The target is a hemerythrin domain-containing protein from Pigmentibacter.

Target sequence: MDIIKKLINDHHNALALIEKLEKRTQKNDDKTQELVQKLYDEISLHAKSEEKALYKMCEKKNIKLRDIVLEGKIEHSLITRLLEKLISTTPGEDGKFKAILFVLKELLEHHALCDEEEELFPQIKKYFTERELIEMGKFFDDYKEELTVQ

Starting antibody Fv, with each chain numbered sequentially: VH: QVQLVQSGAEVKETGESLNISCKVSGNIFQTRRISWVRQMPGNGLEWMGRIFPLSGPKNYRPSFQGHVTISADKSTSTAYLQWRSLKASDTAMYYCAREGFMFIFEEGNWIKSIIWGQGTMVTVSS VL: EIVMTQSPLTLPVTPGAPASISCRSSQSLYDDDGDTYFDWYLQKPGQSPQLLIYLGKFRYSGVPDRFSGSGSGTDFTLKISRVEAEDVGVYYCMQRLNYSDFGQGTRLEIK

All structures and changes in binding described here are computed, not measured.

## Variant 1: heavy-chain W110Y

The predicted grip of the W110Y variant on the target loosens sharply. In CDR-H3, Trp110 lies against target Lys38 and Asp41, whereas the tyrosine variant cannot be placed reliably. The smaller ring may cover this patch too poorly, though no dependable structure confirms it. The starting design remains the running best.

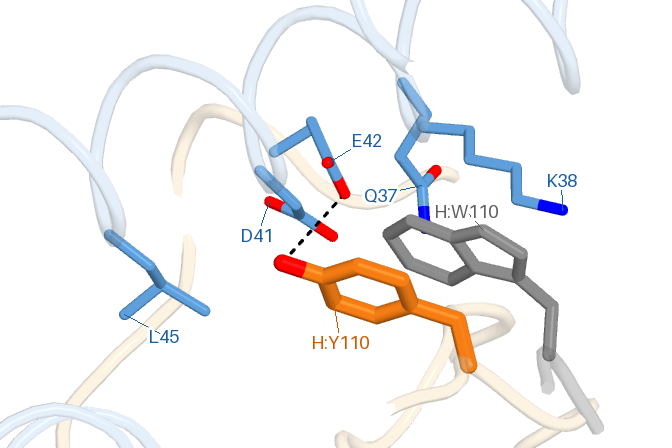
Heavy-chain W110Y near target Lys38 and Asp41, with the old side chain gray, the new one orange and target residues blue. Here and below, any dashes link polar atoms that lie close in one sampled model; a bond that most other predictions lack is treated as absent in the text.

## Variant 2: heavy-chain F101W

The predicted affinity conferred by F101W exceeds that of the running best. Phe101, in CDR-H3, rests against target Glu34 and Lys38 and hydrogen-bonds through its backbone to Gln37. Tryptophan keeps these contacts and adds a hydrogen bond to Glu34, plausibly helping because its ring carries a donor that phenylalanine lacks. F101W is carried forward.

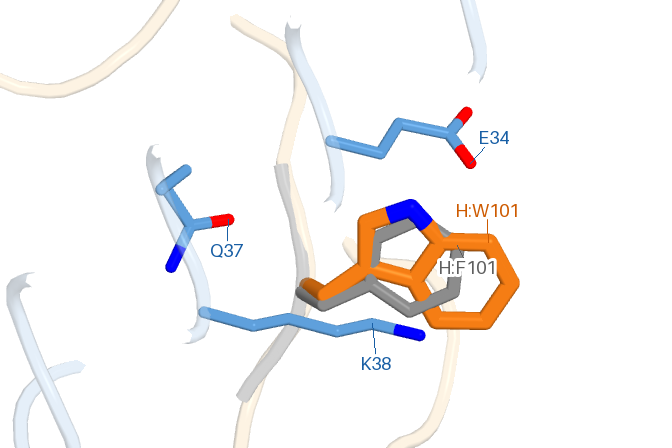
Heavy-chain F101W beside target Glu34, Gln37 and Lys38.

## Variant 3: heavy-chain F52K

Taken on its own, F52K is predicted to disfavor binding. Lysine at this CDR-H2 position still touches target Gln33 and Ile87 and adds hydrogen bonds to both. However, heavy-chain Arg33 loses its hydrogen bond to Gln33, and heavy-chain Trp101 and Lys112 lose their bonds to target Glu34. An aromatic ring probably suits this partly nonpolar patch better, and Phe52 stays.

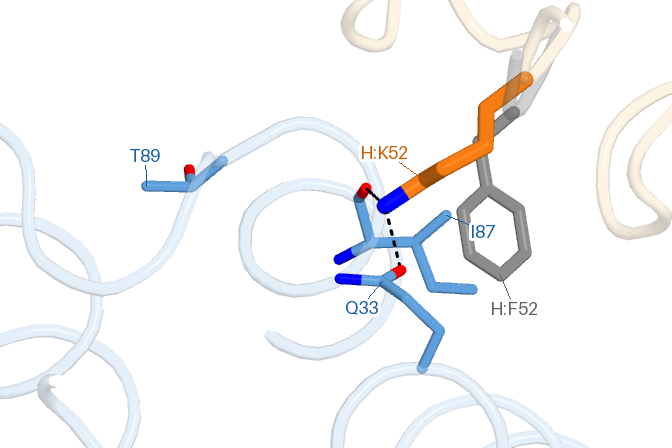
Heavy-chain F52K beside target Gln33, Ile87 and Thr89.

## Variant 4: heavy-chain T31F + P57S + light-chain Y37R

T31F + P57S + Y37R is computed to be about binding-neutral. In CDR-H1, Phe31 keeps threonine's contact with target Tyr40 but loses Ile87. In CDR-H2, Ser57 only grazes target Thr90. In CDR-L1, Arg37 forms salt bridges with target Asp30 and Glu34 but sits near the like-charged Lys31. Gains and losses may cancel, and the set is not kept.

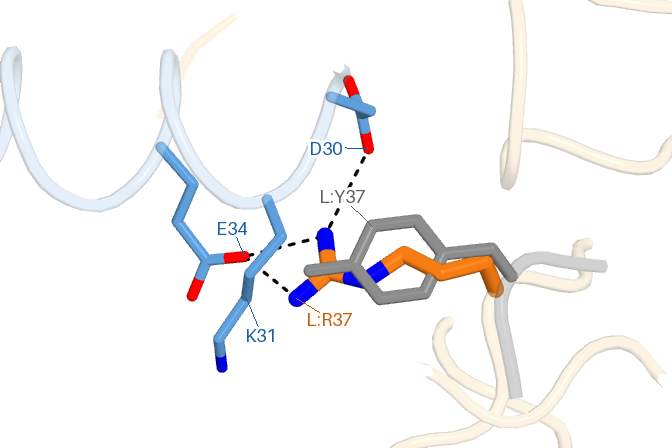
Light-chain Y37R beside target Asp30, Lys31 and Glu34.

## Variant 5: light-chain D33Y

Swap in D33Y and the antibody is expected to bind much like the running best. This CDR-L1 position trades a salt bridge to target Lys31 for packing against Lys20 and Lys31 and a hydrogen bond to the Lys20 backbone. Lysines offer both a charge and a hydrocarbon stem, which may be why either side chain serves. Asp33 stays.

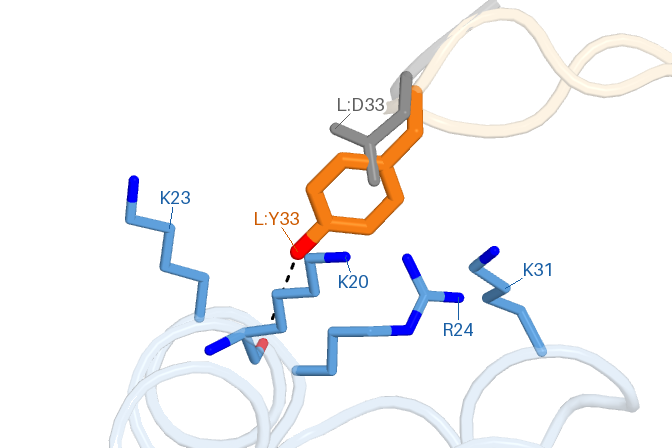
Light-chain D33Y among target Lys20, Lys23, Arg24 and Lys31.

## Variant 6: light-chain R96S

The modelled grip of the R96S variant loosens. Arg96 reaches from CDR-L3 to form salt bridges with target Asp30 and Glu34, while serine only brushes Asp30. This acidic pair appears to want a long, positive partner, and Arg96 is retained.

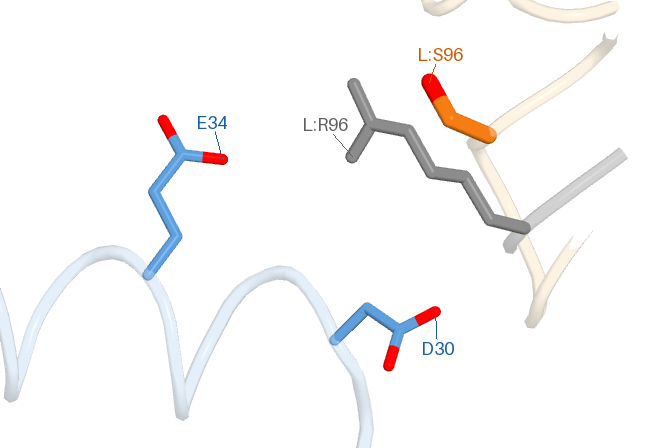
Light-chain R96S opposite target Asp30 and Glu34.

## Variant 7: heavy-chain S113Q

The predicted affinity conferred by S113Q roughly equals that of the running best. Ser113, in CDR-H3, only skims the target's terminal Gln150, and glutamine finds no lasting partner. Nearby, contacts with Gln150 shift from heavy-chain Arg98 and Met102 to Asn27 and Ile28. The position seems peripheral, and the mutation is dropped.

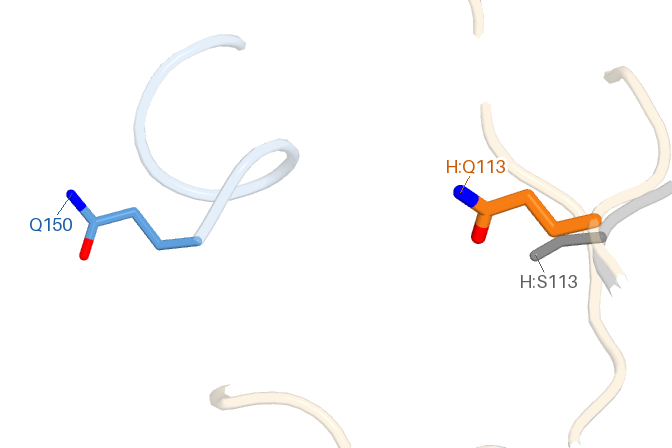
Heavy-chain S113Q near target Gln150.

## Variant 8: heavy-chain L54G

On its own, L54G is predicted to favor binding. Leu54, in CDR-H2, has a backbone hydrogen bond to target Ser88, whereas glycine makes no persistent contact. Farther away, heavy-chain Met102 gains contact with target Thr148. These contacts do not readily explain the improvement, although glycine might relieve strain in the loop. L54G joins the running best.

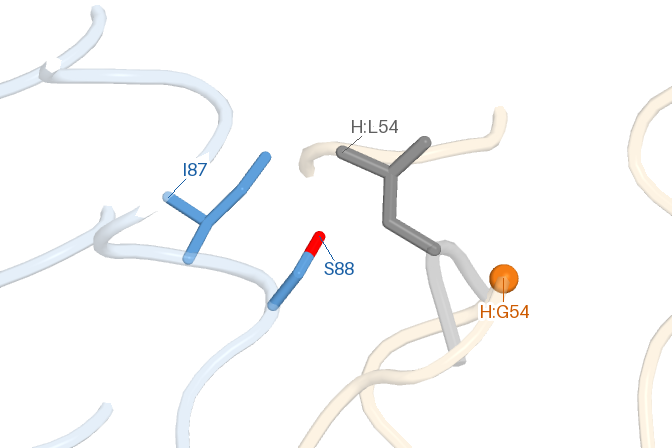
Heavy-chain L54G near target Ile87 and Ser88.

## Variant 9: heavy-chain R32D

R32D is a large predicted loss for binding. Arg32, in CDR-H1, lies along target Gln37, forms a salt bridge with Asp41 and hydrogen-bonds to the Val149 backbone. Aspartate keeps none of this, presumably because it is too short and carries the same charge as Asp41. Arg32 stays.

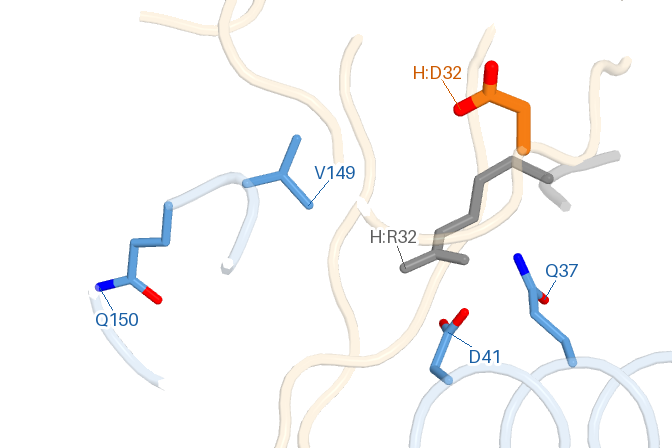
Heavy-chain R32D near target Gln37, Asp41, Val149 and Gln150.

## Variant 10: heavy-chain R50I + N59D + G100N

Swap in R50I + N59D + G100N and the antibody ends up a far weaker predicted binder. In CDR-H2, Ile50 forfeits the salt bridge to target Asp30, and Asp59 loses hydrogen bonds to target Gln33 and the Asn28 backbone. In CDR-H3, Asn100 makes only glancing contact, as glycine did. The lost polar bonds are a likely cause, but no single mutation can be blamed. All are discarded.

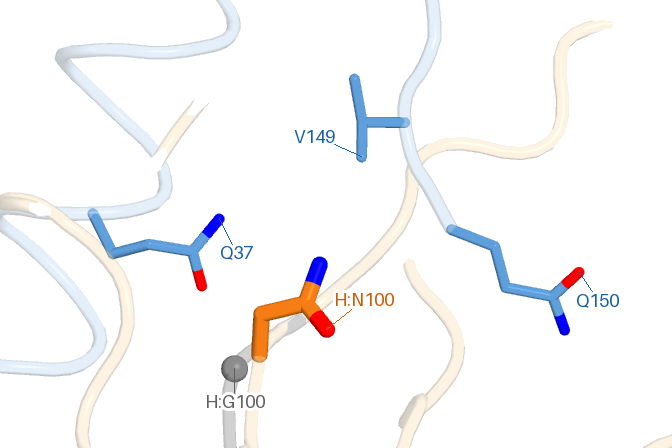
Heavy-chain G100N near target Gln37, Val149 and Gln150.

## Variant 11: light-chain Y37R

The predicted grip of the Y37R variant tightens. Tyr37 lies against target Asp30 and Lys31 and hydrogen-bonds to Glu34. Arginine preserves the packing and forms salt bridges with both acids. These apparently outweigh the nearby charge of Lys31 and the loss of heavy-chain bonds to the same acids.

Y37R is carried forward. Its neutral showing in variant 4 may reflect the accompanying mutations or the earlier background.

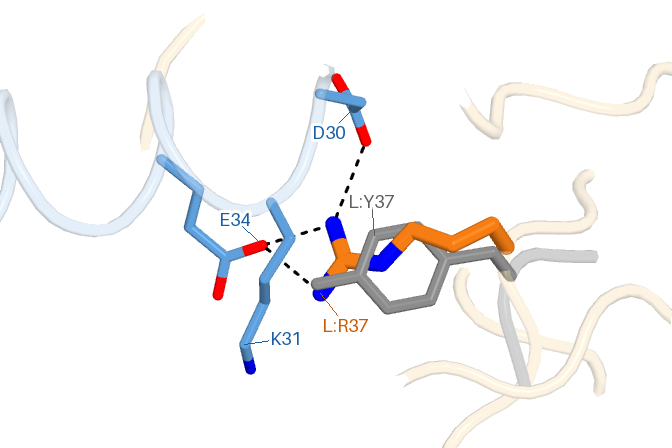
Light-chain Y37R facing target Asp30, Lys31 and Glu34.

## Variant 12: heavy-chain Q30I

The computed affinity with Q30I about matches that of the running best. At this CDR-H1 position, glutamine brushes target Tyr40 and Ile87, and isoleucine brushes Glu84 and Ile87. Neither seems close enough to matter, and Gln30 stays.

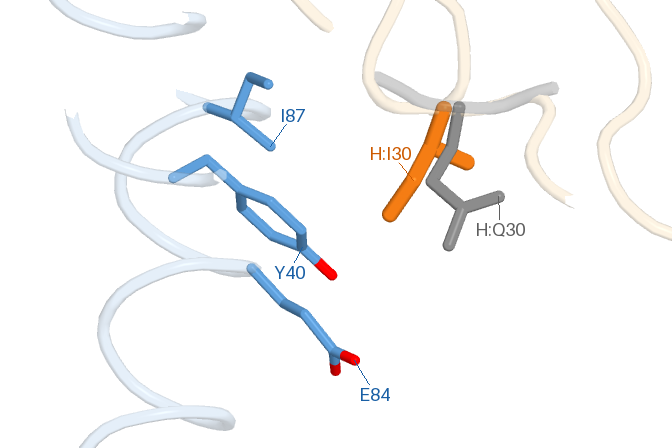
Heavy-chain Q30I near target Tyr40, Glu84 and Ile87.

## Variant 13: heavy-chain G56L

Taken alone, G56L appears in the model to disfavor binding. Gly56, in CDR-H2, skims target Ile87, Ser88 and Thr90. Leucine finds no stable contact, and heavy-chain Arg50, Pro57 and Asn59 lose contacts with target Gln33, Thr89 and Asn28, respectively. The added bulk probably shifts the loop, so Gly56 is retained.

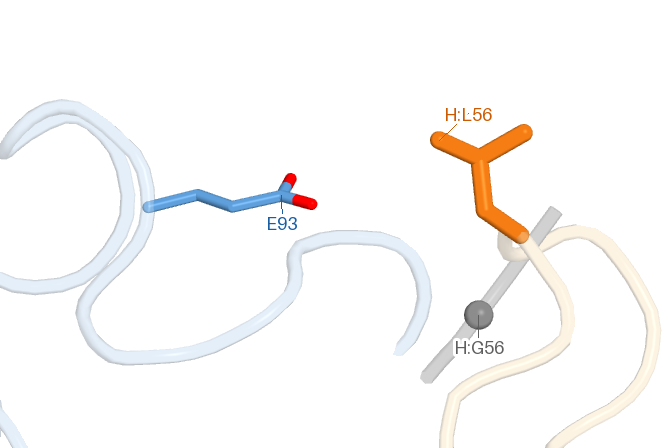
Heavy-chain G56L with target Glu93, the old binder laid onto the new pose.

## Variant 14: heavy-chain R32D

R32D, now alongside light-chain Arg37, is again a large predicted loss for binding. Contacts with target Gln37, Asp41 and the backbone of Val149 and Gln150 all disappear from this position. The improvement elsewhere does not seem to compensate, and Arg32 stays.

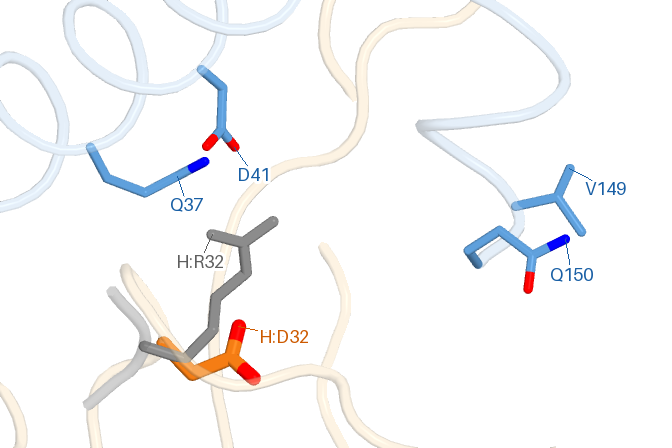
Heavy-chain R32D opposite target Gln37, Asp41, Val149 and Gln150.

## Variant 15: heavy-chain R33L + P57S + F105V

Swap in R33L + P57S + F105V and the antibody ends up a stronger predicted binder. In CDR-H1, Leu33 gives up arginine's polar bonds to target Asp30 and Gln33 but nestles against both, while heavy-chain Arg50 regains its salt bridge to Asp30.

In CDR-H2, Ser57 hydrogen-bonds to target Asn28 and Gln33, which proline's side chain cannot do, and nearby Ser55 forms a backbone hydrogen bond with target Ile87. In CDR-H3, Val105 keeps contact with target Lys144 and Glu145 and adds Asp141.

None of the mutations is tested alone, and Ser57 made no such bonds in variant 4, so the credit belongs to the set. All three are carried forward.

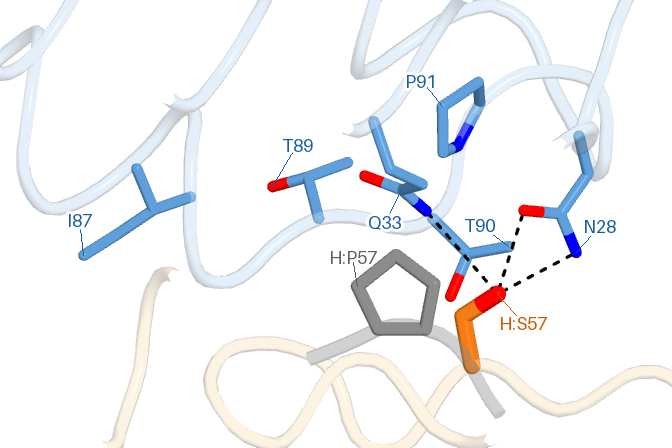
Heavy-chain P57S among target Asn28, Gln33, Ile87, Thr89, Thr90 and Pro91.

## Variant 16: heavy-chain R32D

In this background, the predicted grip of the R32D variant loosens, though less drastically than before. Aspartate loses target Gln37 and Asp41 and merely grazes Gln33, while heavy-chain Leu33 loses its hold on target Asp30 and Gln33. The charge reversal again seems the likely cause, and Arg32 is kept.

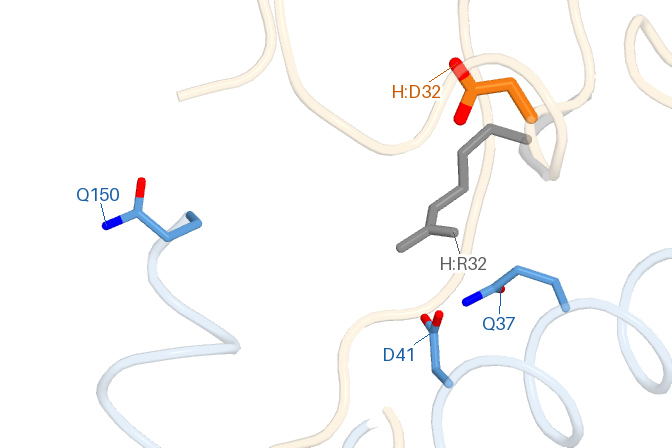
Heavy-chain R32D near target Gln37, Asp41 and Gln150.

## What the target wants

Variant 15 is the overall best, with a confidently modelled interface and far stronger predicted binding than the start. It carries heavy-chain R33L + L54G + P57S + F101W + F105V and light-chain Y37R.

Final sequence: VH: QVQLVQSGAEVKETGESLNISCKVSGNIFQTRLISWVRQMPGNGLEWMGRIFPGSGSKNYRPSFQGHVTISADKSTSTAYLQWRSLKASDTAMYYCAREGWMFIVEEGNWIKSIIWGQGTMVTVSS VL: EIVMTQSPLTLPVTPGAPASISCRSSQSLYDDDGDTRFDWYLQKPGQSPQLLIYLGKFRYSGVPDRFSGSGSGTDFTLKISRVEAEDVGVYYCMQRLNYSDFGQGTRLEIK

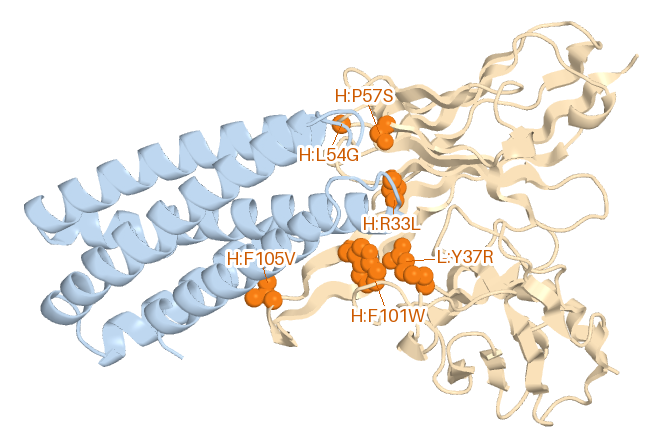
The final complex, with the target pale blue, the binder pale orange and side chains that differ from the start as orange spheres.

The predictions favor long, positive side chains facing the target's central acids: heavy-chain Arg32 at Asp41, and light-chain Arg37 and Arg96 at Glu34 and Asp30. Heavy-chain Arg50 also pairs with Asp30, though it is never tested alone. Target Lys20, Arg24, Lys27 and Lys31 are met by the aspartates of CDR-L1, where position 33 also tolerates tyrosine.

The models also prefer large rings in the heavy chain: Trp101 and Trp110 around target Glu34, Lys38 and Asp41, and Phe52 against Gln33 and Ile87. Glycine suits heavy-chain positions 54 and 56, while Leu33, Ser57 and Val105 are supported only as a group.

The predictions argue against an acid at heavy-chain 32, tyrosine at 110, lysine at 52, bulk at 56 and removal of the arginine at light-chain 96. The mutations tried at heavy-chain 30 and 113, on the rim of the interface, make little computed difference.